Mutating an antibody Fv against Hhal_2103

The target is the UPF0102 protein Hhal_2103 from Gammaproteobacteria: MMAPQTTRNDPRQRGQEAEERARAYLEGQGLQTLARNFRTRRGEIDLIMADGGVTVFVEVRRRSHPGYGGATASVDRRKRQRLSRAASAWLARHPGWARFDVVATDGHEVHWVRDAFREES

Starting Fv, with VH and VL each numbered sequentially: VH: QVQLQQSGPRLVRPSQTLSLTCAISGDSITGENQGWSWIRQSPSRGLEWLGRTFSGREWGNDYAVSVKSRITVNPDTSRNQFTLQLNSVTPEDTALYYCAREKRRSPFFRGSYFDYWGQGTLVTVSS VL: QSALTQPASVSGSPGQSITISCTGTSSDIGIYGYVNWYQQHPDKAPKVLLYEVSKRPSGVSSRFSGSKSGNTASLTISGLQAEDQADYHCSSLDRNDRWVFGGGTKLTVL

Predicted starting complex, target first:
């Protein structure tokens, strides 16, 4: 079976393009890609990167409304909890020091928020 | 129970490398929730964190901006100790040097503090 | 970058309460709100009194309490005793997980 076609308007393609732009940007900053789209029953992490000895869990966001853009860099409590649960699953098998970062992009610029939030209880 | 024992020279000449060792007893340097730091104290600058090493998927380091071009903090797992090397010292590096354990409550840095400290080594940088 | 600002000295009489301030910026105290306090007697290494603004490790007296508002943290010592005469240091992580310390406060018990 032929692979499905993707277009620039396809939500999956736009999400994949944003993720790849974020990944490439972060590698250009010296981080190393460890995993992409890590999924568990309790959540998913878009990118897992290494920054030297630190494991970096990255949430990738697309910016669609500059006037409301401040909220797109913010990760609500429920999302933070799901991210924390997925991160815990990764760290159970790959112990180490860790942080959460957010990368927002509109397809041209990348806005990287280091250490955007701490683990949720 | 946990004890950090420092050793190293007390007099170092300008332009040389200051080297100190911190031996750990009652704990393992490879502990998952611990960091291992050097902190110095002088009358003019007070307490000044210099840098750390920590065990993880690989050994990590963080250094204070003020010294990052001259500092190295290395673990020595076979001897359960860690070292400070500070290159190209000047009289402004004269201080009381401490090693300390950075206790962590999780894989994340926030919420940590220095719970055990070495005895301190007064290092004078003078010709 | 900036060190955290503490008063150089404070004094109080036995039985009184005193407060030591520690003012930073939105890049350290203000960004995450984690602040530690250390007590240091002459010729001794510092000893942690408080972490995460207000939490006390086991063995630290409840006379020591902490708070934070905006970019300023405070250590309060109630029921002041002669043994409280020491230097007090605040610290915070900055955004890059580097420690910054205050300049220290000398507490004199009159």
């Amino acid at each position: 079976m032929m692979a499905p076609q993707t277009t620039r308007n396809d939500p999956r393609q736009r999400g994949q393009e944003a993720e790849e732009r974020a990944r490439a940007y972060l590698e250009g900053q010296g981080l190393q890609t460890l995993a992409r789209n890590f999924r568990t029953r309790r959540g998913e992490i878009d990118l897992i990167m290494a920054d030297g000895g630190v494991t970096v869990f990255v949430e990738v966001r697309r910016r669609s409304h500059p006037g409301y853009g401040g909220a797109t860099a913010s990760v609500d409590r429920r999302k933070r909890q799901r991210l924390s649960r997925a991160a815990s699953a990764w760290l159970a098998r790959h112990p180490g020091w860790a942080r959460f970062d957010v990368v927002a992009t509109d397809g041209h610029e990348v806005h990287w928020v280091r250490d955007a939030f701490r683990e949720e209880s | 129970q946990v004890q950090l024992q420092q050793s190293g020279p007390r007099l170092v000449r300008p332009s040389q490398t200051l080297s100190l060792t911190c031996a750990i007893s009652g704990d393992s340097i490879t502990g998952e929730n611990q960091g291992w730091s050097w902190i110095r104290q002088s009358p003019s600058r007070g307490l000044e964190w210099l840098g750390r090493t920590f065990s993880g998927r690989e050994w990590g380091n963080d250094y204070a901006v003020s010294v990052k071009s001259r500092i190295t903090v290395n673990p020595d797992t076979s001897r359960n100790q860690f070292t400070l090397q500070l290159n190209s010292v000047t009289p402004e590096d004269t201080a009381l040097y401490y090693c300390a354990r950075e206790k962590r409550r999780s894989p994340f840095f926030r919420g940590s503090y220095f719970d055990y400290w070495g005895q301190g080594t007064l290092v004078t940088v003078s010709s | 970058q900036s060190a955290l600002t503490q008063p150089a000295s404070v004094s109080g009489s036995p039985g009184q309460s005193i407060t030591i301030s520690c003012t930073g910026t939105s890049s350290d105290i203000g960004i995450y709100g984690y602040v530690n306090w250390y007590q240091q007697h002459p010729d001794k290494a510092p000893k942690v009194l408080l972490y995460e603004v207000s939490k006390r490790p086991s063995g630290v007296s409840s006379r020591f309490s902490g708070s934070k508002s905006g970019n300023t943290a405070s250590l309060t010592i109630s029921g002041l005793q002669a043994e409280d005469q020491a230097d007090y240091h605040c610290s915070s992580l900055d955004r890059n997980d580097r420690w910054v310390f205050g300049g220290g406060t000398k507490l004199t018990v009159l």

All structures and changes in binding described here are computational predictions, not measurements.

Step 1. Problem: With the starting Fv as the template, what does VH G56Y+F109I, in CDR-H2 and CDR-H3, do? Solution: It brings a large predicted loss. VH G56 lightly touches target P95 and G96, and VH F109 brushes target R118. Tyrosine may not fit where glycine sits, but the variant cannot be placed reliably and neither mutation is isolated.

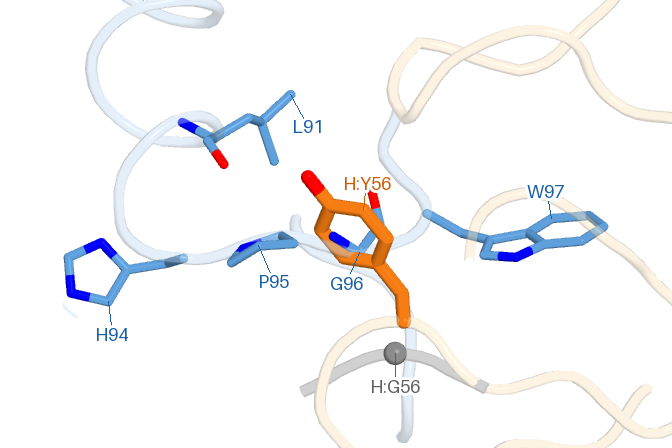
VH G56Y is overlaid on the template's pose near target P95, G96 and W97, with the old residue gray, the new orange and the target blue. Dashes in these pictures mark polar contacts in a single prediction; only those that persist from model to model count as bonds in the text.

Step 2. Problem: How does VH R104L, in CDR-H3, fare? Solution: The predicted effect is negative. VH R104 rests against target W97. The variant's position is uncertain, but leucine plausibly lacks the reach and positive charge that suit arginine to an aromatic ring.

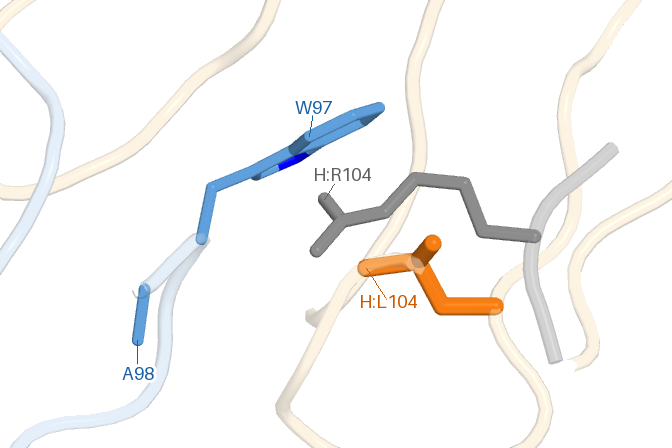
VH R104L is shown with target W97 and A98.

Step 3. Problem: What follows from VH R57F+G60L in CDR-H2 with VL N96M in CDR-L3? Solution: The combination is expected to hurt badly. VH R57 packs against target L34 and forms a backbone hydrogen bond with target P95. VH G60 grazes target G53, and VL N96 grazes target R114. Without a dependable model of the new complex, the cause stays open.

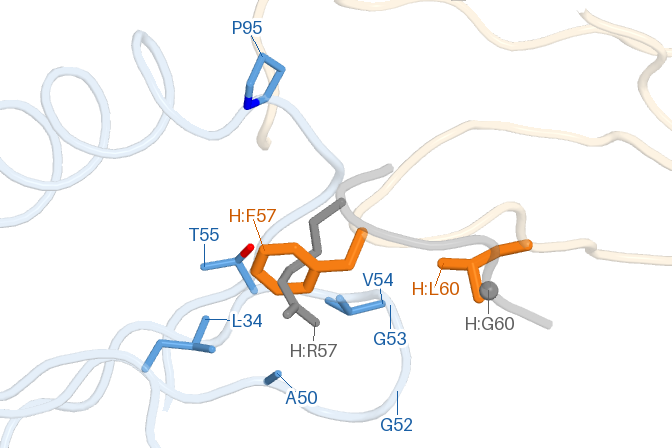
VH R57F+G60L appears near target L34, G53, V54 and P95.

Step 4. Problem: What about VH G60L+F109L with VL Y32K in CDR-L1? Solution: A loss is predicted. Both VH positions have only glancing contacts in the template, while VL Y32 lies against target D115. Lysine might seem a natural partner for that aspartate, but no reliable structure shows whether they pair here.

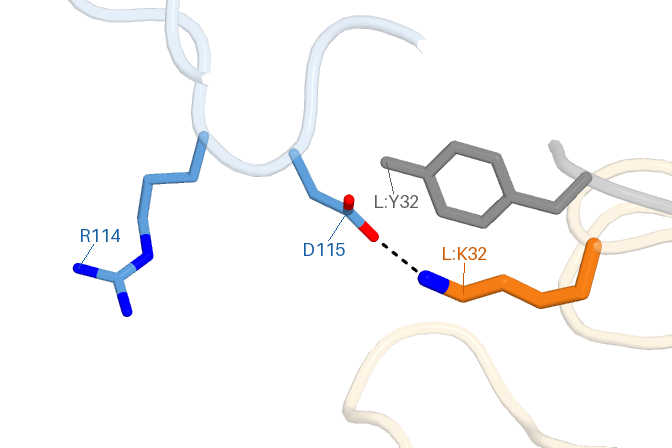
VL Y32K is drawn beside target R114 and D115.

Step 5. Problem: What does VH G56V do alone? Solution: Its predicted effect is strongly negative. The new contacts are uncertain, but both replacements of this glycine accompany large losses. The loop probably needs glycine's small size or backbone freedom beside target P95 and G96.

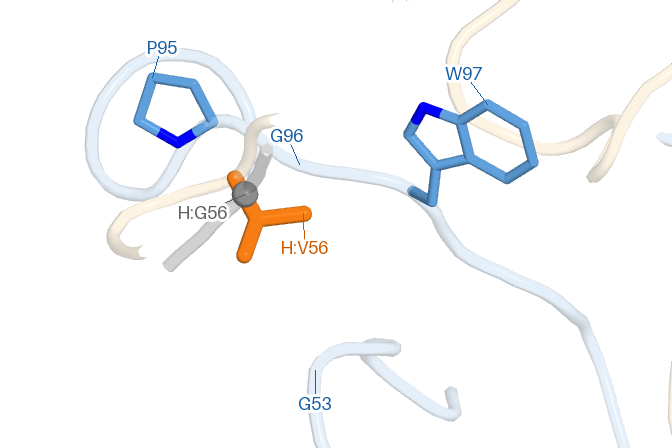
VH G56V is shown among target G53, P95, G96 and W97.

Step 6. Problem: How does VH F54Y+R104H, in CDR-H2 and CDR-H3, fare with VL Y32I? Solution: It is expected to hurt. Each mutation alters a packing residue: VH F54 meets target G53, V54 and W97, VH R104 meets target W97, and VL Y32 meets target D115. The variant has no trustworthy placement, and the blame cannot be divided.

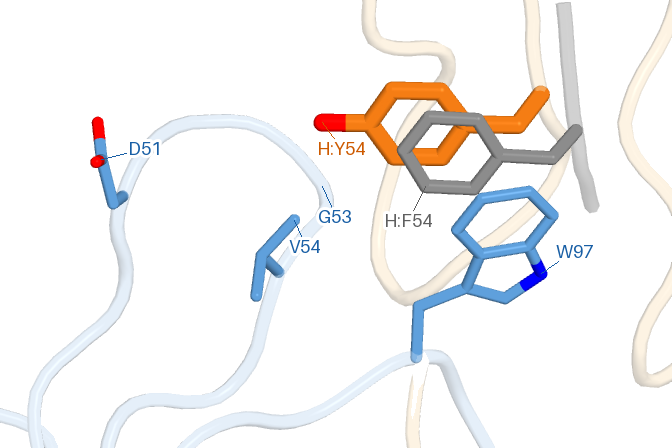
VH F54Y appears with target D51, G53, V54 and W97.

Step 7. Problem: What results from VH S55N+R57P in CDR-H2 with VL Y32L? Solution: There is a predicted gain, and this variant becomes the template. Proline at VH 57 gives up the backbone bond to target P95, keeps contact with target L34, and adds target A50, G53 and V54. Its compact ring plausibly suits this nonpolar patch, although it is not tested alone. VH N55 extends serine's light contact with target W97 to G53 and G96, while VL 32 loses its packing against target D115.

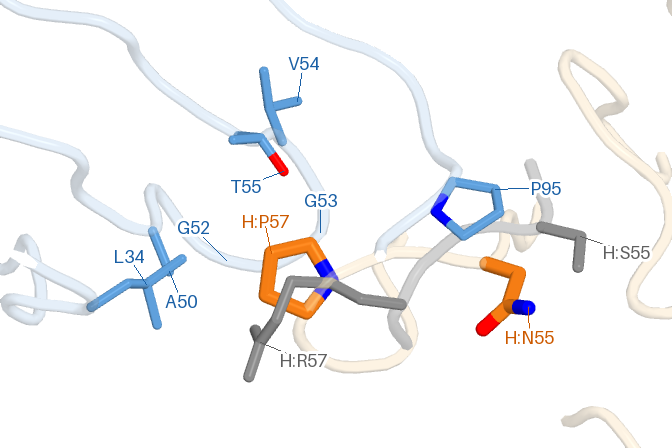
VH S55N+R57P is drawn with target L34, A50, G53, V54 and P95.

Step 8. Problem: What does VH E32G+E58G, in CDR-H1 and CDR-H2, do? Solution: The pair is expected to help and is carried forward. VH 32 trades packing against target P95 for a backbone hydrogen bond with target G96. VH 58 goes from resting on target G52 to skimming G52 and G53. Removing side chains may let the backbones approach, though shedding negative charge could also matter.

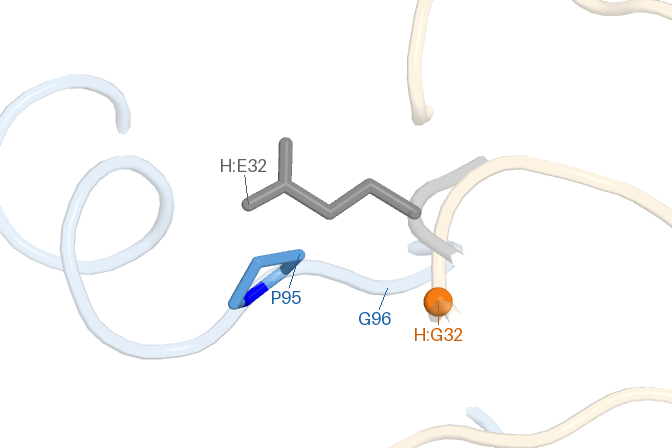
VH E32G is shown near target P95 and G96, with the old binder overlaid on the new pose.

Step 9. Problem: How does VH G32Q+G58E, at the same positions, fare? Solution: A large loss is predicted. VH Q32 packs against target P95 in place of the bond to G96, and VH E58 returns to target G52. Neutral glutamine behaves as glutamate does, suggesting that size matters at VH 32, but either mutation could contribute.

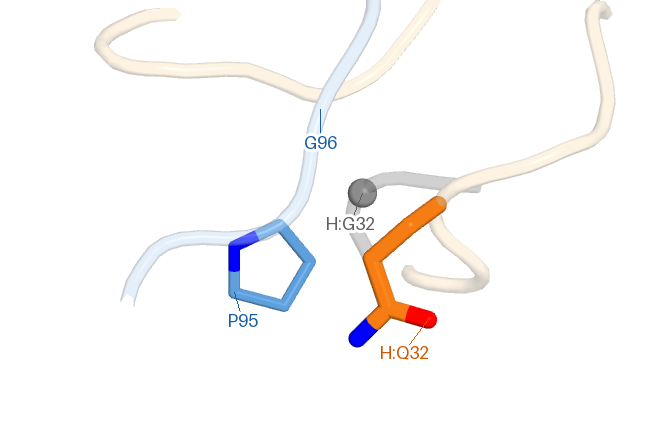
VH G32Q appears beside target P95 and G96.

Step 10. Problem: What follows from VH Q34V+G35Y in CDR-H1 with VL L32D? Solution: The predicted effect is strongly negative. VH 34 grazes target W97 before and after. VH Y35 now packs against that tryptophan while VH R52 loses its own packing there, so the added ring may displace a useful partner. VL D32 loses the faint contact with target R118 that leucine makes in this template.

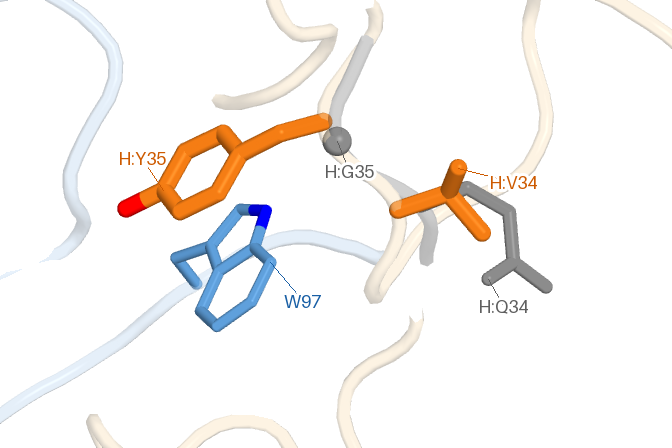
VH Q34V+G35Y is drawn with target W97.

Step 11. Problem: What does VL L32Y, in CDR-L1, do alone? Solution: Its predicted effect is positive, and the starting tyrosine rejoins the template. Both residues merely brush target R118, so local contacts do not explain the gain. Elsewhere, VH N55 acquires a backbone hydrogen bond with target W97, hinting at an indirect effect on how the Fv sits.

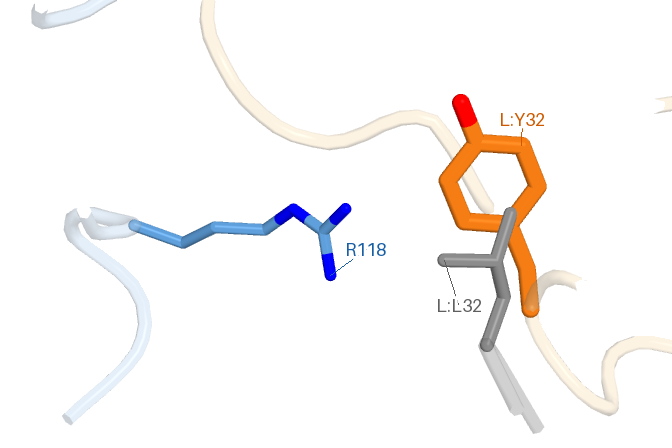
VL L32Y is shown near target R118.

Step 12. Problem: How does VH N55L, in CDR-H2, fare? Solution: It is expected to hurt. The backbone bond to target W97 gives way to light contacts with target G53, P95 and G96. Asparagine may support the loop shape that presents this bond. VH N33 gains a hydrogen bond to target W97 and VH R110 separates from the like-charged target R118, apparently without making up the difference.

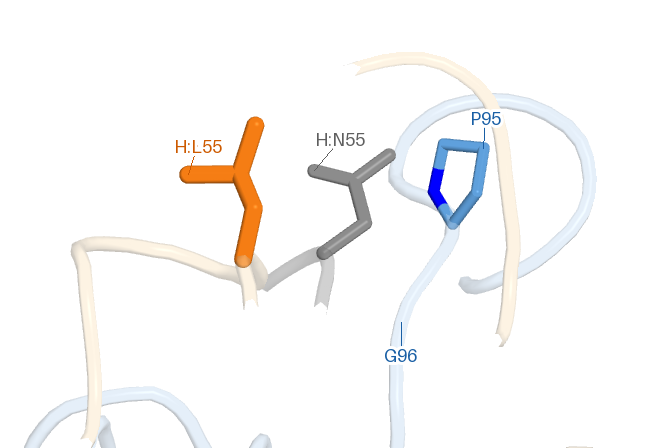
VH N55L appears with target P95 and G96.

Step 13. Problem: What about VH N55L+G58Q with VL Y32K? Solution: The result is a predicted loss. VL 32 swaps its slight contact with target R118 for a salt bridge to target D115, and VH Q58 packs against target G52. However, VH 55 again loses its bond to target W97 as VH N33 gains one. The added contacts seem insufficient to offset the leucine.

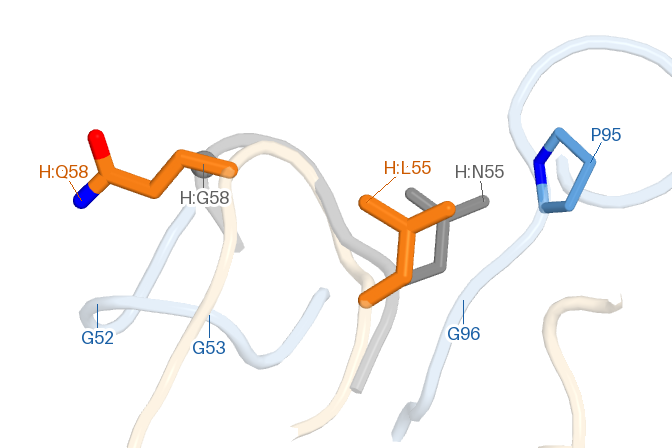
VH N55L+G58Q is drawn with target G52, G53, P95 and G96.

Step 14. Problem: What does VH G35E, in CDR-H1, do? Solution: It is expected to hurt greatly. Where glycine just grazes target W97, glutamate packs and hydrogen bonds. VH F109 also gains packing with target E119, and VH R110 with target W97. Yet VH R52 loses its packing and VH N55 its bond to that tryptophan, and VH P57 leaves target L34. As in step 10, a larger residue here seems to unsettle CDR-H2.

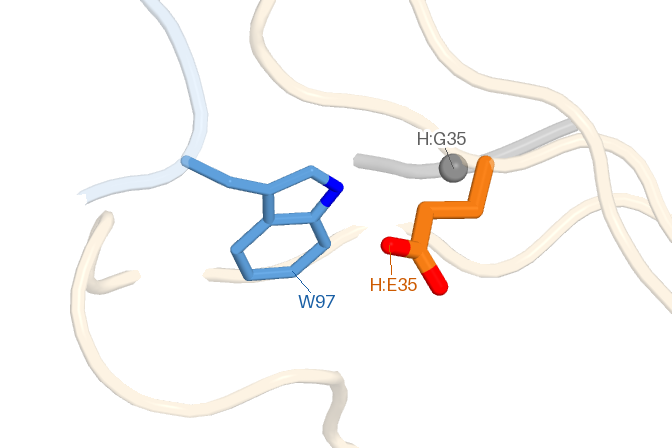
VH G35E is shown beside target W97.

Step 15. Problem: What results from VH T30V+G58I+F109E, spanning the VH CDRs? Solution: Predicted binding is essentially unchanged. VH 30 loses a faint contact with target P95, VH 109 leaves target E120, and VH I58 packs against target G52. The VH N55 backbone bond disappears, as does the close approach of VH R110 to target R118. These effects may cancel, and the template stays.

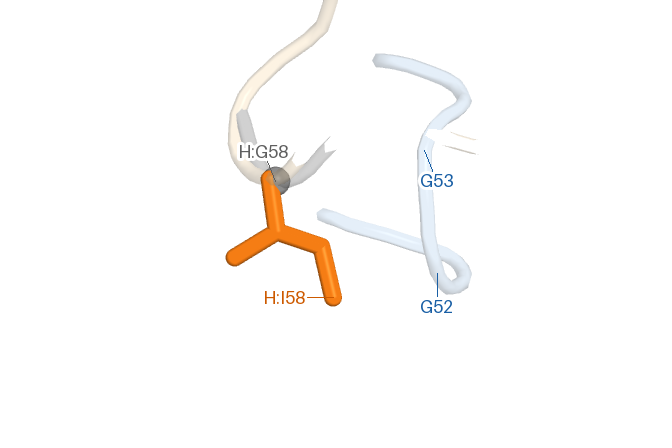
VH G58I appears near target G52 and G53.

Step 16. Problem: How does VH R52M+R110N, in CDR-H2 and CDR-H3, fare? Solution: The predicted loss is large. VH 52 slips from packing against target W97 to grazing it, and VH 110 loses its salt bridge with target D115. The VH N55 bond and VH F108 packing against target A98 also go. New backbone bonds from VH G32 and G58, and VH E102 packing against target W97, apparently fall short. At least one arginine probably matters.

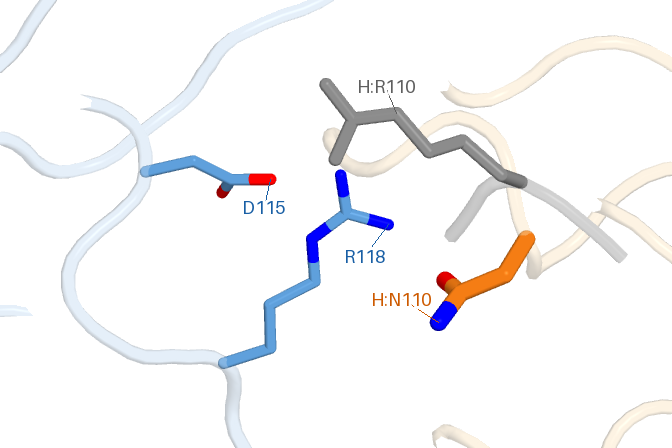
VH R110N is drawn with target D115 and R118.

The best design is the template from step 11. It carries VH E32G+S55N+R57P+E58G with the starting VL, for a large predicted gain over the start: VH: QVQLQQSGPRLVRPSQTLSLTCAISGDSITGGNQGWSWIRQSPSRGLEWLGRTFNGPGWGNDYAVSVKSRITVNPDTSRNQFTLQLNSVTPEDTALYYCAREKRRSPFFRGSYFDYWGQGTLVTVSS VL: QSALTQPASVSGSPGQSITISCTGTSSDIGIYGYVNWYQQHPDKAPKVLLYEVSKRPSGVSSRFSGSKSGNTASLTISGLQAEDQADYHCSSLDRNDRWVFGGGTKLTVL

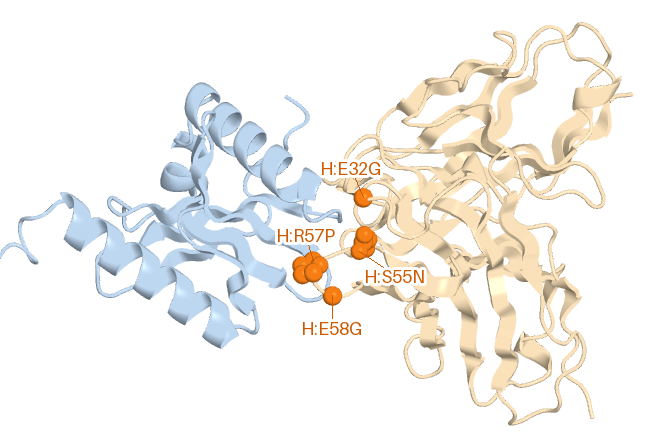
The final complex shows the target in pale blue, the binder in pale orange and the side chains that differ from the start as orange spheres.

The predictions favor a binder that surrounds target W97 with arginines at VH 52 and 104, phenylalanine at VH 54 and a backbone bond from asparagine at VH 55. A compact proline at VH 57 covers the nonpolar patch around target L34 and V54. In CDR-H3, positively charged VH R110 pairs with target D115, VH P107 meets target L91 and A98, and aromatic VH F108 lies against a patch including target F57, L91 and F100, although VH 107 and 108 are never varied.

They also favor glycine at VH 35 and 56, probably glycine at VH 32, and tyrosine over leucine at VL 32. They argue against bulk at those glycines, leucine at VH 55 or 104, and replacing both VH R52 and R110. An added hydrogen bond or salt bridge is not expected to help when the variant also disturbs the arrangement around target W97.